The target is the Spiroplasma tRNA threonylcarbamoyladenosine biosynthesis protein TsaE.

Target sequence: MQININSLKDSEKLAQILAQFAGPNQVLLLNGPLAAGKTTITKLLLAALGYNELVTSPTFVIMNQYQCPNELTVNHFDFYRLLDNISPEEAEMYLDAANDCYNIIEWPAPIKQYLPLKWVITEITIEVLSTGRLIDIRTTNPGLLANLEEEFYHA

Starting minibinder sequence: QIPDAFAFRLKDVTPEELIALLKIQARQQLSPEIAAEFIEEFDEEAEELLAEFRASGGGAEGEAKLKIKLMRAYFKLQRKYIKKQQ

Here is the predicted structure of the unmutated complex.
Amino acid sequence: MQININSLKDSEKLAQILAQFAGPNQVLLLNGPLAAGKTTITKLLLAALGYNELVTSPTFVIMNQYQCPNELTVNHFDFYRLLDNISPEEAEMYLDAANDCYNIIEWPAPIKQYLPLKWVITEITIEVLSTGRLIDIRTTNPGLLANLEEEFYHA
Amino acid sequence: QIPDAFAFRLKDVTPEELIALLKIQARQQLSPEIAAEFIEEFDEEAEELLAEFRASGGGAEGEAKLKIKLMRAYFKLQRKYIKKQQ
């Protein structure tokens, strides 16, 4: 599905809906160019999950981890610094860290082919427009898709 | 497009450089007191992994495996200490 994000309030609404469906063994894939708003969505989503401390993009080690309420552990991966394919052994290392967590993945190309088929996968692709953002959303969660349609397509 | 100058790969760092960078990351993620505890435990695990690497004869394949083990140790301890920081 496609939605338009024209304000911070639209981004907050998207983050609130994503948070309602967050749980362990899930991935949120964030695609888009630099400054497209991936980290802003991540910050708003963590706030919606009840994490109110400082959130920064991972810099060197690829991943930051956050402990949210209700025993939900959230990983924020950023593969921006990995432009080539990674080995299966390296992928296993990252996926072991991702297990039993909610995973927000910026620049997911290096890891995407290794994701477990049994995980819930939501993929967001951001296109920057002259006035706002066009968001393409694909998900294996039919409840999330239905809620997004209700909240953004409702006339 | 992502510029090549921003790529990070385990093959591009030495084990010693990786250990130093993981400690920097821990200090950025954790309060000073919790980071000090993390680093003390991480130094012990890293020393054991380095000793194991030297005992096995080393080499490029051994070094690559050592770096993976260092990263796994880091992620394990990160999860432990982020919960402790509550």

All structures and outcomes here are computed rather than measured, so real binding may differ.

What does F75Y do in the binder's third helix?

Phe75 rests against target Met63, Met93, Tyr94 and Ala97. The variant is predicted to match the starting design, which remains the incumbent, or best so far. Tyr75 keeps those contacts and hydrogen-bonds to the target's Val61 backbone, but binder Leu22 and Ile68 lose some packing, which may offset the new bond.

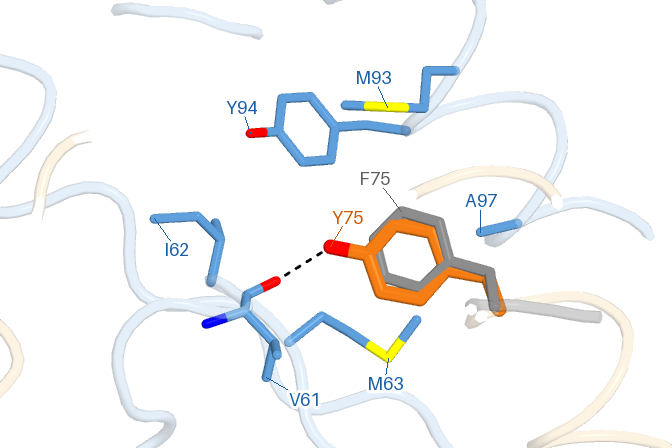
F75Y near target Val61, Met63, Met93 and Tyr94, with the old side chain gray, the new one orange and target residues blue. These views use one predicted model apiece and draw its polar contacts as dashes; only those that persist from model to model count as bonds in the text.

How does I68V/F75D/Q78M fare?

Flanking Phe75 on the binder, Ile68 meets target Glu89, Glu90 and Met93, and Gln78 meets target Gln65. The result is a large predicted loss, with no reliable bound pose. A charged aspartate in the hydrophobic patch is a likely cause, though the other mutations may contribute.

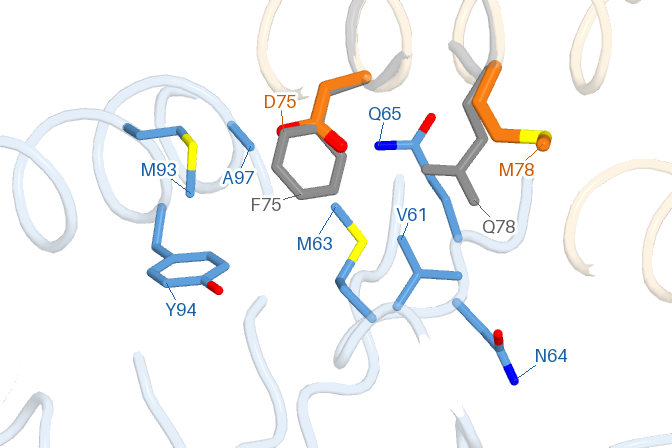
F75D/Q78M overlaid on the earlier pose, near target Met63, Gln65, Met93 and Tyr94.

Does E17Q in the first helix matter?

Binder Glu17 has no lasting contact with the target. Predicted binding is essentially unchanged, and the incumbent stays. Gln17 finds no steady partner either, which probably explains why the charge matters so little.

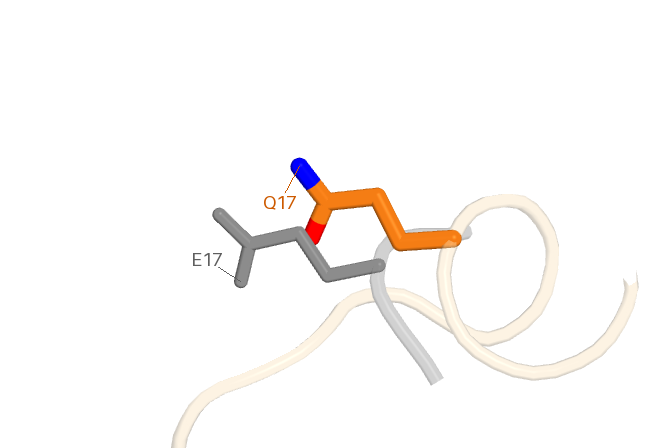
E17Q, with no target residue near enough to show.

What comes of R79K?

Binder Arg79 lies against target Gln65. The variant ties in silico and is not kept. Lys79 retains that contact and adds hydrogen bonds with target Gln65 and the Asn99 backbone, so either long, basic side chain seems to serve.

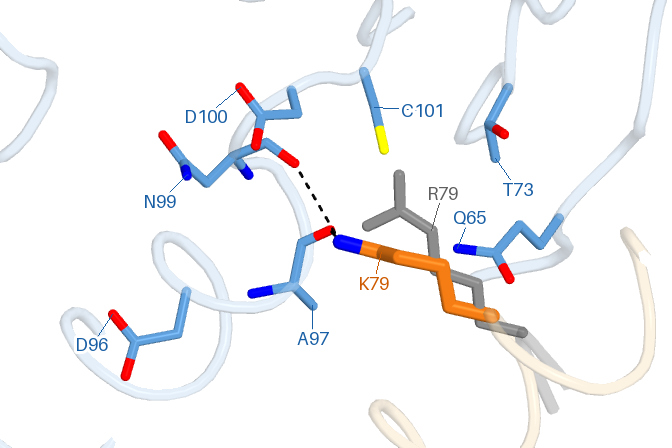
R79K near target Gln65, Asp96, Ala97 and Asn99.

What about I82A?

Binder Ile82 only grazes target Gln65 and Gln67. The mutation is predicted to weaken binding and is dropped. Ala82 does settle against target Gln67, so the contacts offer no clear explanation, though lost hydrophobic bulk may matter.

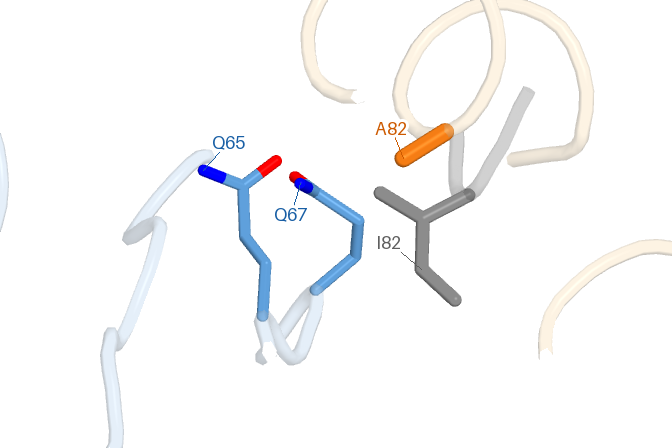
I82A beside target Gln65 and Gln67.

How does K83R compare?

Binder Lys83 leans on target Gln67. No clear change is predicted, leaving the incumbent in place. Arg83 merely brushes target Gln67 and Thr73, suggesting that the lysine's contact contributes little.

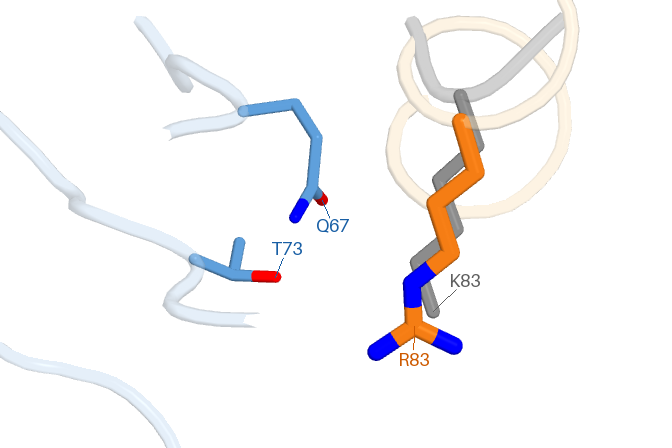
K83R beside target Gln67 and Thr73.

What happens with F6S in the binder's N-terminal loop?

Phe6 makes only glancing contact with target Arg81. The variant outperforms in silico and becomes the incumbent. Ser6 touches that arginine just as lightly, so direct contact does not explain the gain. A small polar residue may simply suit the loop better than a little-used aromatic ring.

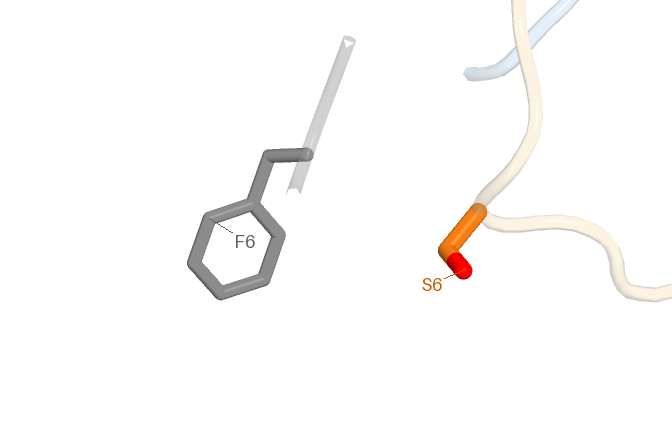
F6S, with the old binder overlaid on the new pose and no target residue near enough to show.

Where does F75K/R79W lead?

Binder Phe75 covers the target's hydrophobic patch, while Arg79 now touches target Gln65 and hydrogen-bonds to the Ala97 and Asn99 backbones. The pair is predicted to weaken binding greatly, and the binder cannot be placed with confidence. Burying lysine's charge is plausibly costly, as is exchanging arginine's hydrogen bonds for a bulky ring, but the effects cannot be separated.

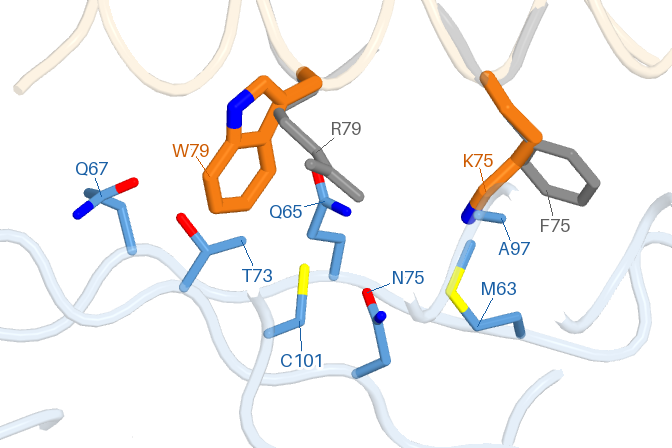
F75K/R79W overlaid on the earlier pose, near target Met63, Gln65 and Ala97.

What is the effect of Q25T/I82A?

Binder Gln25 hydrogen-bonds to target Thr59 and Asn64 and lies against Phe60 and Val61, while binder Ile82 now spans target Gln65, Tyr66 and Gln67. This variant underperforms heavily in silico. Thr25 keeps only target Val61, Ala82 scarcely reaches target Gln67, and binder Arg79 loses its bond to target Ala97. Both replacements are probably too short.

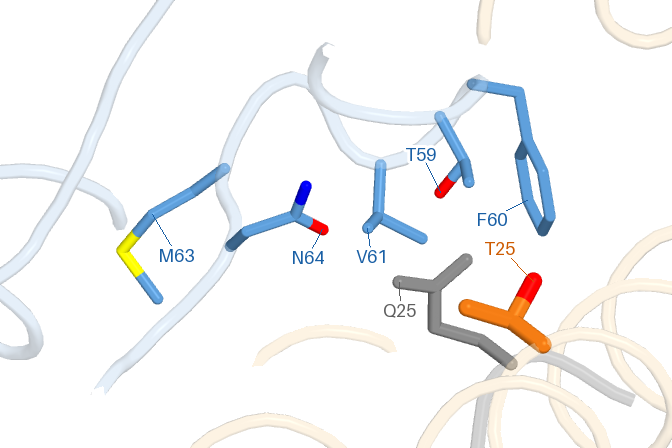
Q25T near target Thr59, Phe60, Val61 and Asn64.

Does D4P make a difference?

Binder Asp4 sits in the loop without a steady target partner. The predicted outcome is neutral, and the incumbent stands. Pro4 also lacks a partner, and the loop appears to tolerate its rigidity.

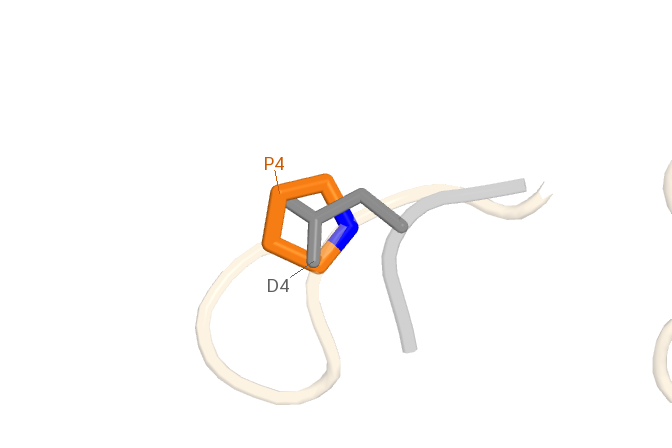
D4P, with the old binder overlaid on the new pose and no target residue near enough to show.

How does the design respond to F8G/K11E?

Binder Phe8 rests on target Phe60, and Lys11 has no regular contact. The pair brings a predicted gain and joins F6S in the incumbent. Gly8 only skims target Phe60, Ile62 and Leu82, and Glu11 remains free. Binder Leu10, Val13 and Leu18 now gather on target Phe60, although binder Gln78 loosens from target Gln65. Glycine may let the loop rearrange, but neither mutation is tested alone.

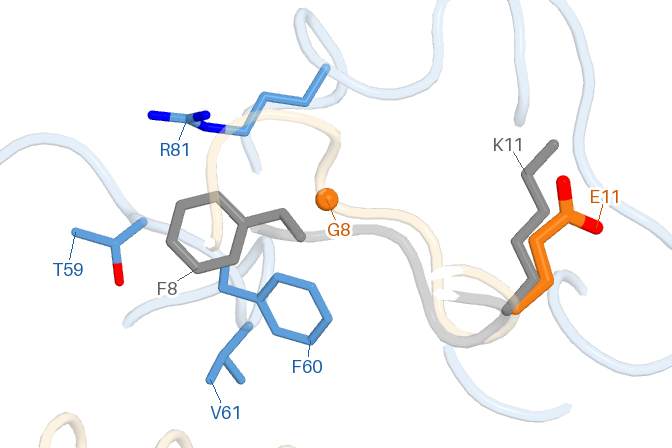
F8G/K11E with target Thr59, Phe60, Val61 and Arg81.

What follows from M71A?

Binder Met71 bridges target Val61 and Met93. This single mutation causes a large predicted loss and leaves no dependable pose. Alanine presumably cannot fill the space between these nonpolar side chains, pointing to Met71 as an anchor.

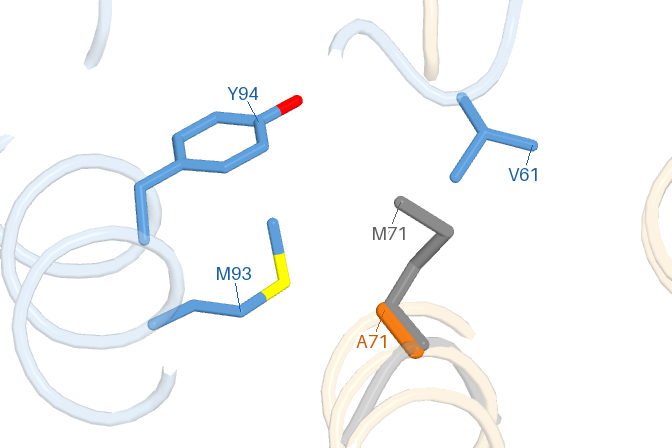
M71A overlaid on the earlier pose, near target Val61, Met93 and Tyr94.

How does I68V/R79K turn out?

Binder Ile68 touches target Glu90 and Met93, and Arg79 hydrogen-bonds with target Gln65, Ala97 and Asn99. In silico, the variant underperforms. Val68 meets only target Glu89, Lys79 adds a bond to the target's Asp96 backbone, and binder Lys83 leaves target Gln67. Since R79K alone is neutral in the starting design, lost packing at position 68 is the likelier cause, though the background differs.

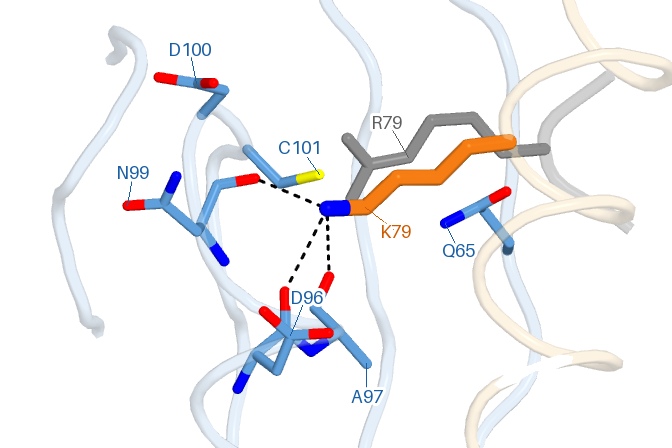
R79K near target Gln65, Asp96, Ala97 and Asn99.

And I68E/Q78V?

Binder Ile68 again starts against target Glu90 and Met93, while Gln78 hardly reaches target Gln65. The combination is predicted to weaken binding sharply. Glu68 only grazes target Glu89 and Met93, and Val78 stays marginal. Repulsion from the target's glutamates is plausible, and valine may also suit the helix poorly.

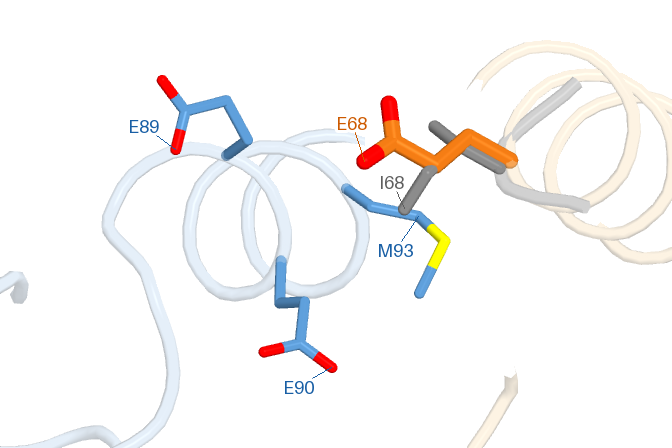
I68E beside target Glu89, Glu90 and Met93.

What does A5L/I82L bring?

Binder Ala5 brushes target Phe60 and Arg81, and Ile82 lies along target Gln65, Tyr66 and Gln67. A predicted loss follows. Leu5 just skims target Phe60, Leu82 keeps only target Gln65, and binder Phe75, Arg79 and Lys83 each give up contact. Isoleucine's shape may seat the helix better, consistent with I82A, though A5L could share responsibility.

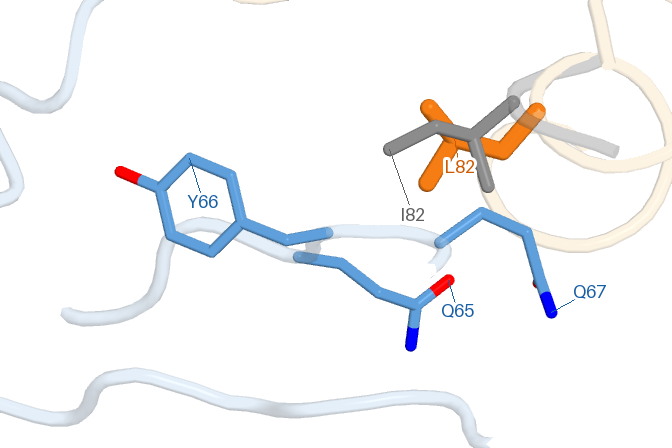
I82L beside target Gln65, Tyr66 and Gln67.

What happens with Q25K?

Binder Gln25 hydrogen-bonds to target Thr59 and Asn64 and touches Val61. The variant underperforms the incumbent in silico. Lys25 keeps target Val61 and Asn64 but trades Thr59 for the Met63 backbone, while binder Arg79 and Lys83 lose packing. A neutral amide, able both to donate and to accept hydrogen bonds, may fit better here.

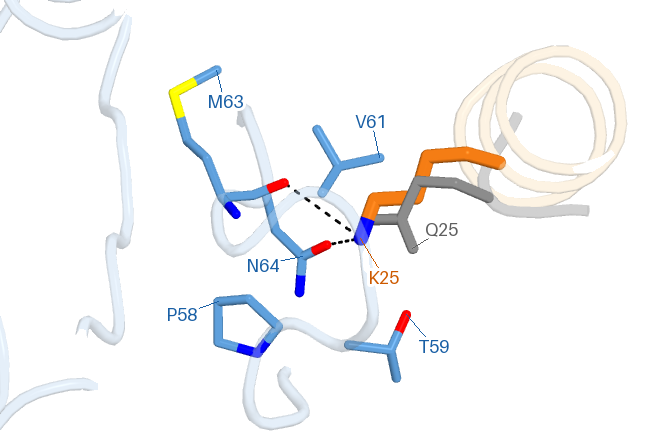
Q25K near target Thr59, Val61, Met63 and Asn64.

How does D4P/L22I/Q29R fare?

On the binder, Asp4 has no steady partner, Leu22 grazes target Val61, and Gln29 rests on target Asn64 while bonding to the Gln65 backbone. Together the mutations are predicted to strengthen binding, making a new incumbent. Ile22 and Arg29 keep their predecessors' contacts, and Pro4 brushes target Phe60. Elsewhere, binder Gly8 and Arg9 engage target Arg81, and Arg9 bonds to the target's Leu82 backbone. Binder Leu10 and Leu18 release target Phe60, and Gln25 loses target Thr59. A repositioned loop may explain the gain, but no single mutation can be credited.

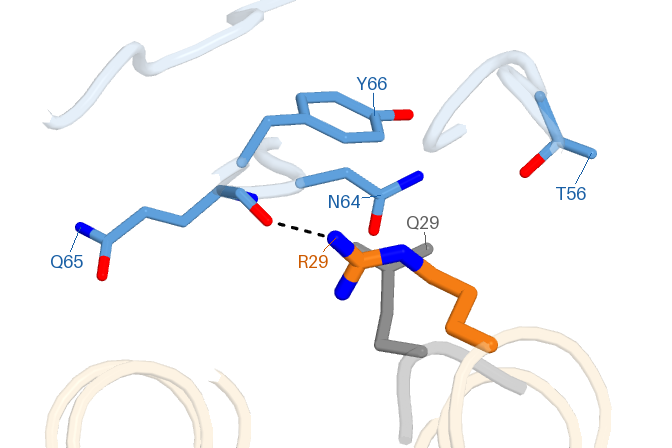
Q29R near target Thr56, Asn64, Gln65 and Tyr66.

Which design is best overall?

It carries D4P/F6S/F8G/K11E/L22I/Q29R and shows a large predicted gain over the start, with a confidently modelled interface.

Final sequence: QIPPASAGRLEDVTPEELIALIKIQARQRLSPEIAAEFIEEFDEEAEELLAEFRASGGGAEGEAKLKIKLMRAYFKLQRKYIKKQQ

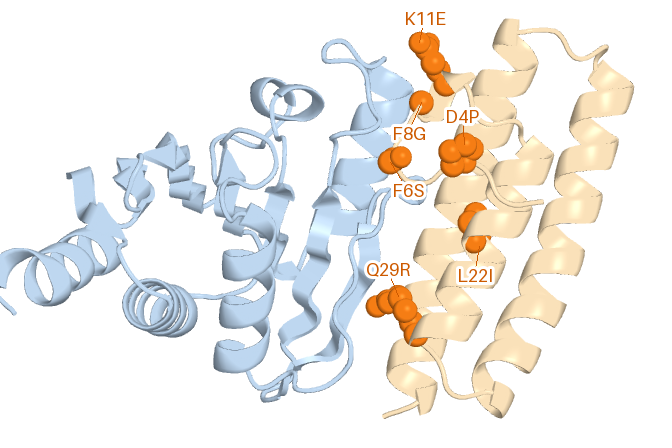
The final complex, with the target pale blue, the binder pale orange and side chains that differ from the start as orange spheres.

What does this target want from a binder?

The predictions favor a hydrophobic face on the binder's third helix: isoleucine at 68 against target Glu89, Glu90 and Met93, a long nonpolar side chain at 71 between target Val61 and Met93, and phenylalanine or tyrosine at 75 over target Met63, Met93, Tyr94 and Ala97. Farther along, they prefer Ile82 against target Gln65 and Tyr66.

Long polar side chains border this core. Glutamine is favored at binder position 25, Arg29 and Gln78 bond to the target backbone around Gln65, arginine or lysine serves at 79, and Arg72 forms a salt bridge with target Asp96. The favored binder loop lacks aromatic rings at 6 and 8, hydrogen-bonds to target Tyr80, Arg81 and Leu82, and brings Val13 onto target Phe60.

The predictions argue against shrinking binder Met71 or Ile82 and against lysine at 25. Less certainly, since these mutations come only in combinations, they also disfavor a charge at 75, an acidic or smaller residue at 68, and a short side chain at 25.